# Side-chain swaps in a nanobody against a Verrucomicrobiae phosphatase family protein

The starting design was a 118-residue nanobody directed at a protein tyrosine phosphatase family protein from Verrucomicrobiae. All structures and effects described here came from computation, and none from experiment.

Target sequence: MSNLEHIRNFLRINDQLATSGMPKPEDFVAMQRSGFEVVINLALPTSDDAVSNEGELVSAQGMTYVHIPVKFEAPQTSDFERFSRMLRACDGQKVFVHCAANFRVSAFVFLHRVRHGADRSVAEQDLTRVWEPDDRWREFLNNSLLGWGLPPLQNNSP

Starting nanobody: EVQLQASGGGLVQPGGSLRLSCAASGITGSFLLMSWYRQAPGKQREVVATITSGGRTNYQDSVEGRFTISRDMAKNTVYLQMNSLKPEDTAVYFCNAWLYDGELKNYWGQGTQVTVSS

The two are predicted to dock like this:
């Protein structure tokens, strides 16, 4: 068990990628010690428990900080494309991606993985371990998938 | 105004069972995720079980097969059935909810103590 698994809604995707909700300031030291090299933040600066000097704290550990604010109520394709390009640019590095609750992050990570050939059922399982996307986010995910010629999420409710 | 009230803790022998309840009041939006966390003395608070708005459940490896999270939507209550309790399950247990009501918000209940004595 790493000391990162206590972070809100933490999920390790693979050896190179972990996701979570909002970390506490002391968690950035633990990320560096765990070998993470890049921190990507999708939360708004106004999100609950947002760390006001997060970029300074991350940079002080020698990690790269990227902030791509995504409105929970209004996800945009352009937000996803910025995120996906950034994550591709980090190939070969260990990346930590977070927002407030891992809702935005899990959705964007799902799209990124499926677009780049990950096993669809594994990617869906990881997403639904975090949450059942609400109607707005489900519509956003399905529009993205259909735009790529891929089937939409199966079973819109349990 | 949203309040979460956790109850049902107590002292139990190893192998015993407890059922925790978390009753929600002041609800004006929809629940996205409800969870049980625990915090043992000297340790960080950790997630034990989650249940999504659609009823999908997830468990920490150490409790899977022994603990069951469920909910009663009519009573706005989430439960944690804890069976086959072990001394390492000793902790203060907290309920947590993510709720959307025009903005995304997180709420914590007060803790309820669970003690498993050997």
């Amino acid at each position: 068990m790493s000391n990162l698994e206590h972070i809100r809604n933490f999920l390790r995707i693979n050896d190179q990628l972990a996701t979570s909700g909002m970390p506490k300031p002391e968690d950035f030291v633990a990320m560096q010690r765990s070998g993470f090299e890049v921190v990507i933040n999708l939360a708004l600066p106004t999100s609950d428990d947002a760390v006001s000097n997060e970029g300074e704290l991350v940079s002080a550990q020698g990690m790269t900080y990227v902030h791509i604010p995504v409105k929970f109520e209004a996800p945009q394709t352009s937000d996803f494309e910025r995120f996906s390009r950034m994550l591709r640019a980090c190939d070969g590095q260990k990346v930590f991606v977070h927002c407030a609750a891992n809702f935005r992050v899990s959705a964007f990570v799902f799209l990124h993985r499926v677009r780049h050939g990950a096993d669809r059922s594994v990617a869906e399982q990881d997403l639904t371990r975090v949450w059942e996307p609400d109607d707005r986010w489900r519509e956003f995910l399905n529009n993205s998938l259909l735009g790529w010629g891929l089937p939409p999420l199966q079973n819109n409710s349990p | 105004e949203v309040q979460l009230q956790a109850s049902g803790g107590g002292l139990v022998q190893p192998g015993g069972s407890l059922r925790l309840s978390c009753a929600a009041s002041g609800i004006t939006g929809s629940f996205l995720l409800m969870s049980w966390y625990r915090q043992a003395p000297g340790k960080q608070r950790e997630v034990v079980a989650t249940i999504t708005s659609g009823g999908r459940t997830n468990y920490q490896d150490s409790v899977e097969g022994r603990f069951t999270i469920s909910r009663d939507m009519a009573k706005n209550t989430v439960y944690l059935q804890m069976n086959s309790l072990k001394p390492e399950d000793t902790a203060v247990y907290f309920c947590n909810a993510w709720l959307y009501d025009g903005e995304l918000k997180n709420y914590w209940g007060q803790g309820t103590q669970v003690t498993v004595s050997s």

Residues are numbered sequentially along each chain, without an antibody numbering scheme. The nanobody sat on the target through all three binding loops. Leu32 and Leu33 of CDR1, with Trp98, Tyr100 and Leu104 of CDR3, gathered around the target's Phe72 and Phe103. In CDR2, Thr52, Arg56 and Asn58 hydrogen-bonded to the target's Glu132, Thr128 and Arg129 backbone, respectively. Every swap was made in the nanobody and judged against the running best.

## Variant 1: G54E

Gly54 in CDR2 only grazed the target's Glu132. With glutamate there, the modelled interaction became much weaker, and no reliable pose emerged. Repulsion between neighboring carboxylates was a plausible cause. The swap was dropped.

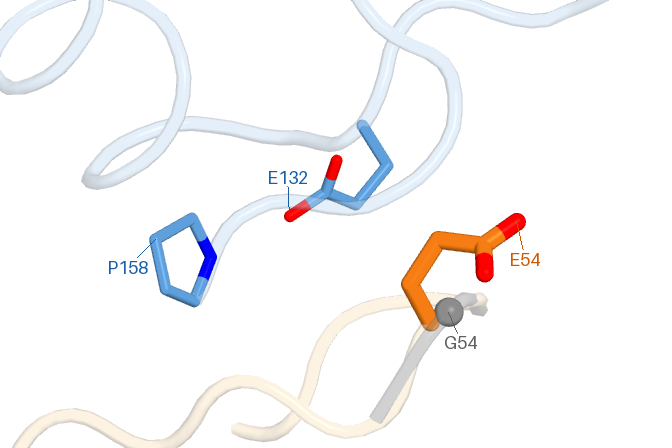
The G54E swap with target Glu132 and Pro158, showing the old side chain in gray, the new one in orange and target residues in blue. Only one of the repeated predictions is pictured each time, with dashes for its possible hydrogen bonds; the text goes by what most predictions agree on, which may be fewer bonds.

## Variant 2: L32N

Leu32 in CDR1 rested against the target's Phe72 and Phe103. Asparagine made little computed difference and was not adopted. It kept the Phe103 contact and lost Phe72, suggesting that this position could tolerate a polar side chain of similar size.

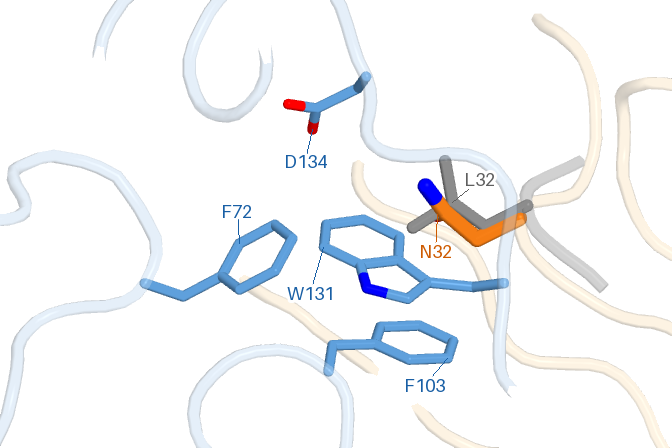
L32N with target Phe72, Phe103, Trp131 and Asp134.

## Variant 3: K105L

Lys105 in CDR3 made only glancing contact with the target's Asp48. The swap to leucine was computed to be strongly unfavorable and was discarded. The nanobody could no longer be placed with confidence. So slight a contact hardly explained this, although the lysine's charge may have suited the acidic Asp48–Asp49 loop.

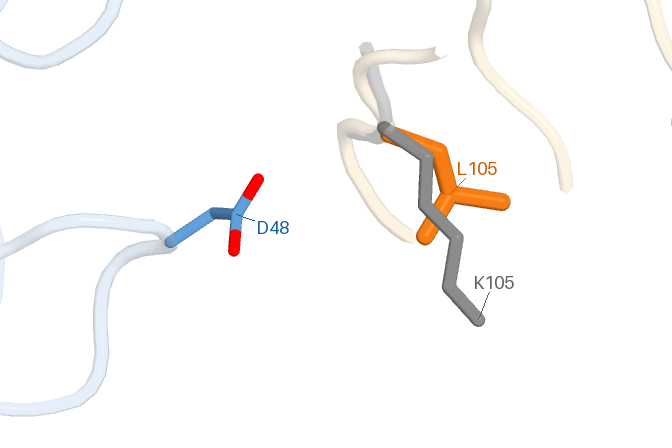
K105L beside target Asp48.

## Variant 4: L33F

Leu33 in CDR1 lay against the target's Phe103. Phenylalanine weakened the modelled interaction, so leucine stayed. The pose became uncertain, perhaps because the larger, rigid ring did not fit the space available.

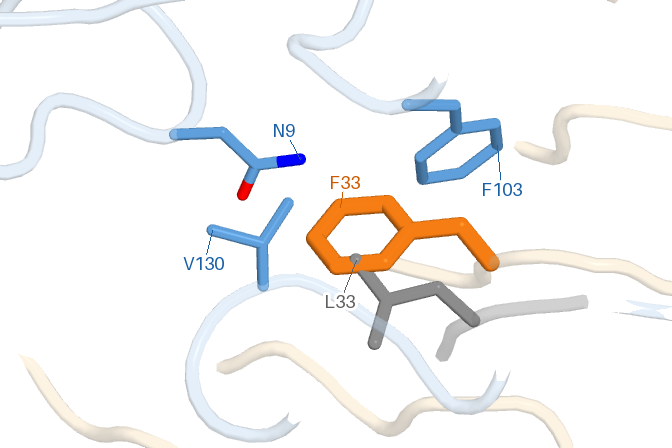
L33F with target Asn9, Phe103 and Val130.

## Variant 5: N106D

Asn106 in CDR3 brushed the target's Arg8 and Asp48. Aspartate was computed to be strongly favorable, and this variant became the running best. Asp106 formed a salt bridge with Arg8, adding charge attraction with almost no change in shape. That gain apparently outweighed the like charge of the target's nearby Asp49.

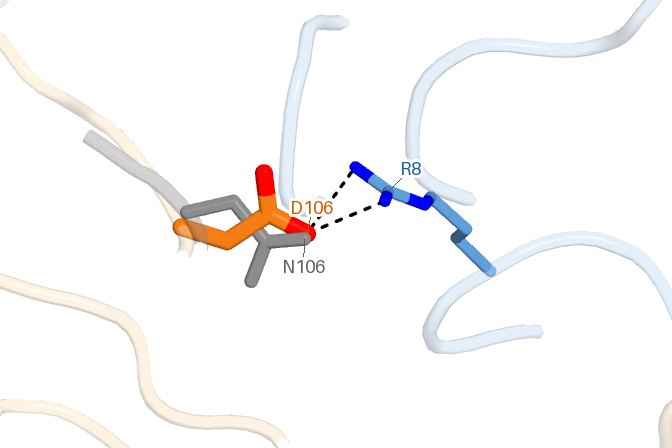
N106D beside target Arg8.

## Variant 6: W98L

Trp98 in CDR3 pressed against the target's Arg8, Ala100, Ala101 and Phe103. The modelled interaction grew far weaker with leucine, and the swap was rejected. No dependable pose was found. A small branched side chain probably could not cover the surface spanned by the indole.

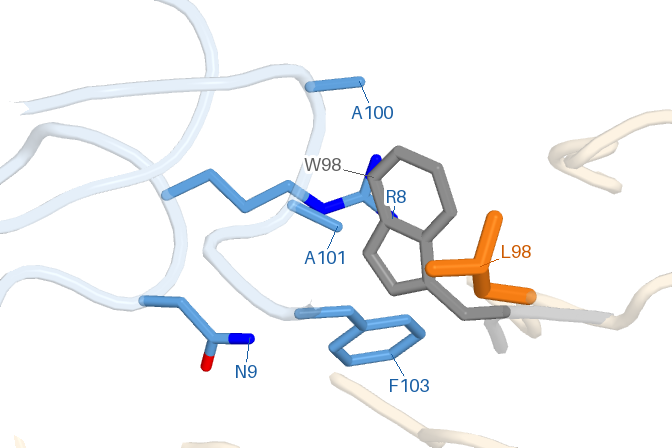
W98L with target Arg8, Asn9, Ala100, Ala101 and Phe103.

## Variant 7: R56H

Arg56 in CDR2 leaned on the target's Thr128 and hydrogen-bonded to it. Histidine was computed to be roughly neutral, leaving the running best unchanged. His56 kept the packing without the hydrogen bond, while the nanobody's Asn96 gained a bond to target Arg8. Either the lost bond mattered little or the new one offset it.

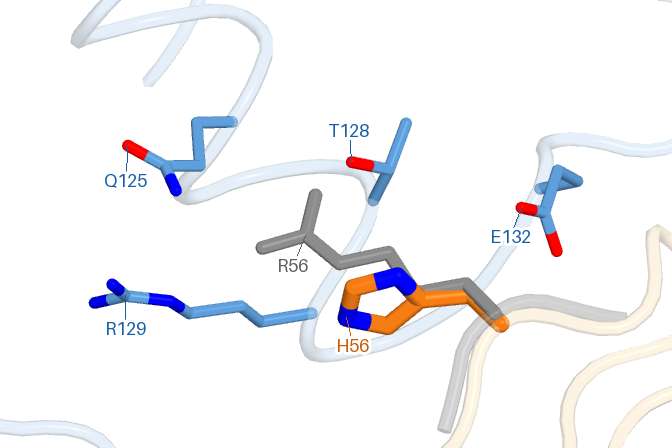
R56H with target Gln125, Thr128, Arg129 and Glu132.

## Variant 8: W98F

Here Trp98, which lay across the target's Arg8, Ala100, Ala101 and Phe103, became phenylalanine. The computed effect was highly unfavorable, and tryptophan was retained. As with leucine, the pose was unreliable. Aromatic character alone seemed insufficient, pointing to a need for the larger double ring.

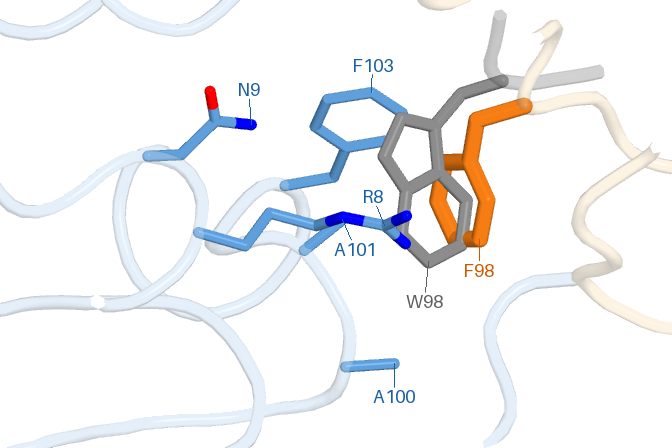
W98F with target Arg8, Asn9, Ala100, Ala101 and Phe103.

## Variant 9: G54R

Gly54, still at the fringe of the target's Glu132, was swapped for arginine. The modelled interaction got stronger, and Arg54 joined Asp106 in the running best. It settled against Glu132 and made a backbone hydrogen bond with it, and the nanobody's Thr52 also came to rest on that glutamate. A long, positive side chain probably suited this acidic neighbor, despite the like charge of target Arg138 nearby.

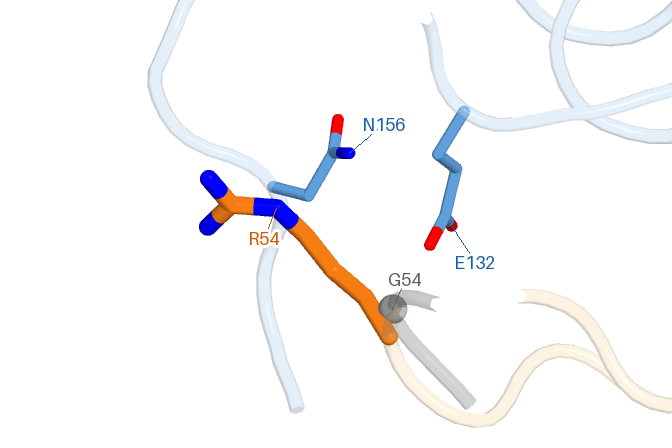
G54R with target Glu132 and Asn156.

## Variant 10: R54S

Arg54, with its packing and backbone hydrogen bond to the target's Glu132, was shortened to serine. This was computed to be very unfavorable and was not kept. Ser54 still touched Glu132 but lacked the bond. The nanobody also lost Thr52's packing against Glu132 and a bond from Arg56 to the target's Gln125 backbone, suggesting that arginine helped seat the whole loop.

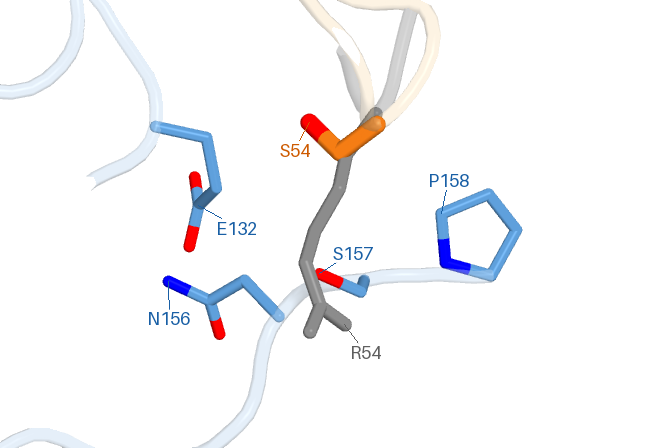
R54S with target Glu132, Asn156, Ser157 and Pro158.

## Variant 11: K105R and D106Q

Two CDR3 residues changed together: Lys105, which skimmed the target's Asp48, and Asp106, which formed the salt bridge with target Arg8. The pair left the modelled interaction much weaker and was dropped.

Arg105 remained marginal, while Gln106 hydrogen-bonded to Arg8 and Asp49 and made a backbone bond with Asp48. Elsewhere, the nanobody's Tyr100 gained contact with target Arg136, and its Arg56 lost the bond to target Gln125. Neutral hydrogen bonds may have been a poor substitute for the salt bridge, but neither swap was tested alone.

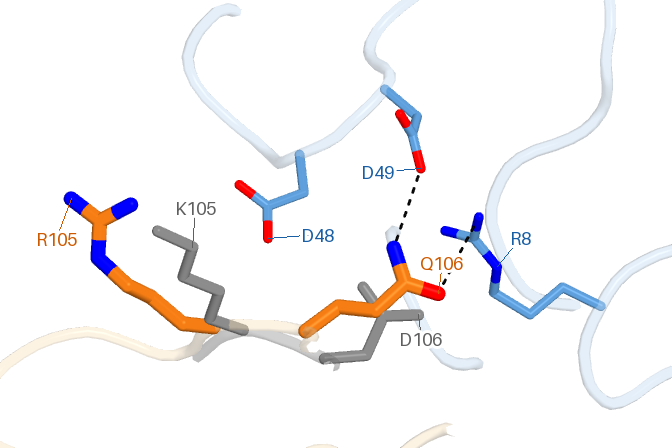
K105R and D106Q with target Arg8, Asp48 and Asp49.

## Variant 12: Y100F

In the running best, Tyr100 of CDR3 lay against the target's Phe72 and Glu73. Removing its hydroxyl left the modelled interaction essentially unchanged, and tyrosine stayed. Phe100 made the same contacts, so the ring appeared to matter more than the hydroxyl.

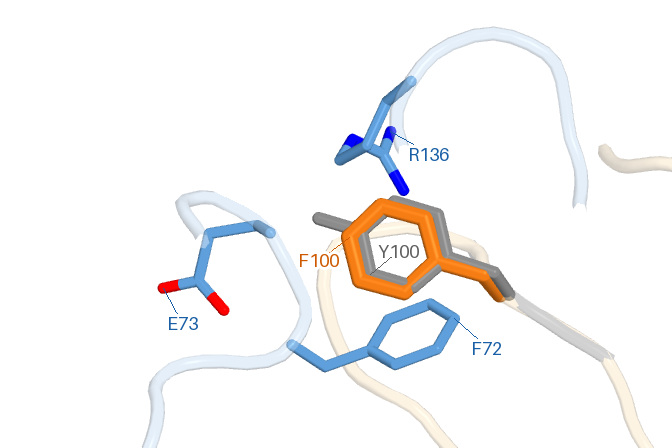
Y100F with target Phe72, Glu73 and Arg136.

## Variant 13: W98F

This swap was repeated with Arg54 now present and Trp98 still covering the target's Arg8, Ala100, Ala101 and Phe103. It was again computed to be strongly unfavorable and was discarded. The placement was once more uncertain, so the improved CDR2 apparently could not compensate for the smaller ring.

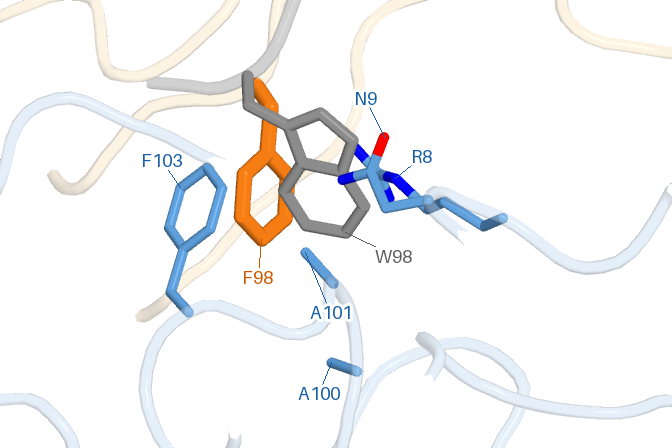
W98F with target Arg8, Asn9, Ala100, Ala101 and Phe103.

## Variant 14: R54P

Proline replaced Arg54, which lay along the target's Glu132 and shared a backbone hydrogen bond with it. The modelled interaction weakened sharply, and arginine was kept. Pro54 touched Glu132 without the bond. The nanobody's Arg56 lost its bonds to target Gln125 and Thr128, although its Tyr100 gained contact with target Arg136. Proline lacks both the charge and a backbone NH, and its rigidity may also have distorted the loop.

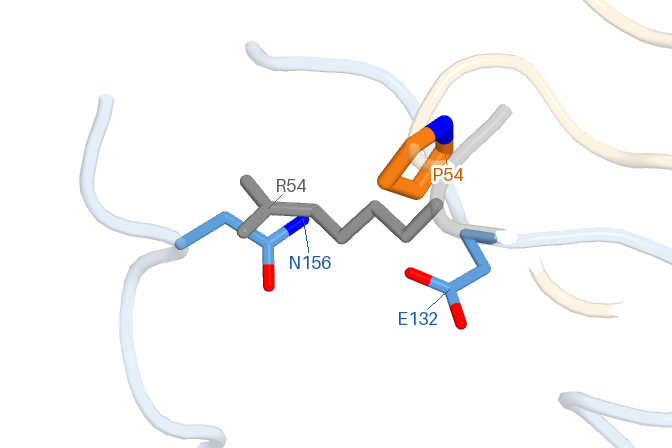
R54P with target Glu132 and Asn156.

## Variant 15: T52G and R56K

Both swaps fell in CDR2. Thr52 touched the target's Trp131 and Glu132, hydrogen-bonding to the latter. Arg56 bonded to the target's Thr128 and Gln125 backbone and lay against Thr128 and the like-charged Arg129. Together the swaps were computed to be favorable, and both entered the running best.

Gly52 kept only faint contact with Glu132. Lys56 retained Thr128, left Arg129, and gained packing and a backbone hydrogen bond with Glu132. The nanobody's Ser53 bonded to the Glu132 backbone, while its Arg54 and Leu32 reached target Arg138 and Asp134, respectively. Its Asn58 lost the bond to Arg129, and Trp98 lost contact with target Ala100. The loop may have resettled around Glu132 with less charge repulsion, but neither swap could be credited separately.

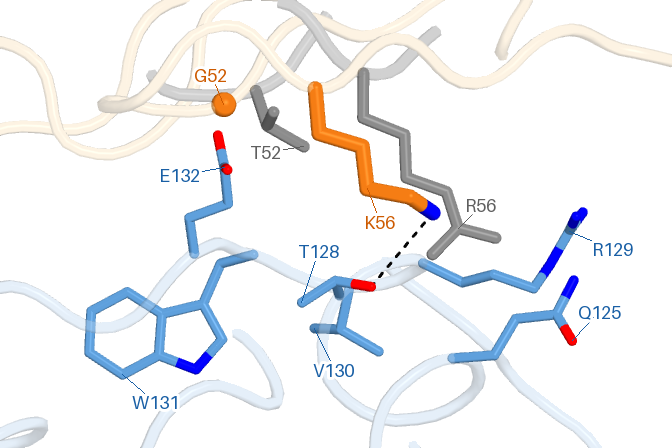
T52G and R56K with target Gln125, Thr128, Arg129, Val130, Trp131 and Glu132.

## Variant 16: E103D

The nanobody's Glu103, in CDR3, had no lasting contact with the target. Shortening it to aspartate had no appreciable computed effect, and the swap was not carried forward. Asp103 likewise stayed clear of the target, consistent with a position outside the interface.

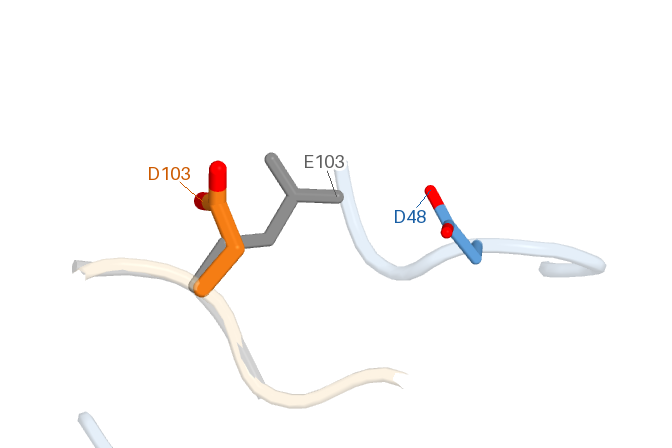
E103D with target Asp48.

## Variant 17: R54Q

Arg54 now rested against the target's Glu132 and Arg138 and kept its backbone bond with Glu132. Glutamine made the modelled interaction far weaker and was rejected. Gln54 preserved the Glu132 packing and bond but lost Arg138. Those preserved contacts were evidently not enough, which suggested that arginine's charge or reach was important.

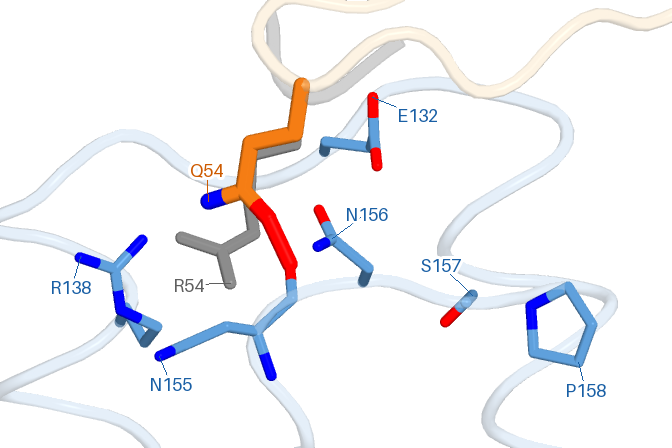
R54Q with target Glu132, Arg138, Asn155, Asn156, Ser157 and Pro158.

## The best design and what the target favors

The best design overall was variant 15, carrying T52G, G54R, R56K and N106D. Its interface was predicted with confidence, and its modelled interaction was far stronger than that of the starting design.

Final nanobody: EVQLQASGGGLVQPGGSLRLSCAASGITGSFLLMSWYRQAPGKQREVVATIGSRGKTNYQDSVEGRFTISRDMAKNTVYLQMNSLKPEDTAVYFCNAWLYDGELKDYWGQGTQVTVSS

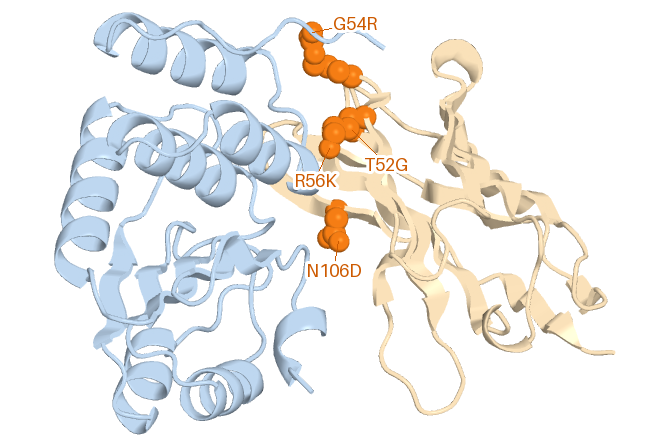
The whole final complex, with the target in pale blue, the nanobody in pale orange and side chains that differ from the start as orange spheres.

The predictions favored a hydrophobic center around the target's Phe72 and Phe103, supplied by the nanobody's Leu32, Leu33, Trp98, Tyr100 and Leu104. Position 98 needed tryptophan over leucine or phenylalanine, and position 33 preferred leucine to the bulkier phenylalanine. Asparagine at 32 and phenylalanine at 100 were tolerated, and Leu104 went untested.

Around this center, the predictions favored matched charges: aspartate at nanobody position 106 facing target Arg8, and arginine at 54 beside target Glu132. Gly52 and Lys56 were favored as a pair, in a CDR2 loop that gripped Glu132 through backbone hydrogen bonds. The changes to avoid were shrinking Trp98, enlarging Leu33, putting leucine in place of Lys105, combining K105R with D106Q, and placing an acidic or neutral residue at 54.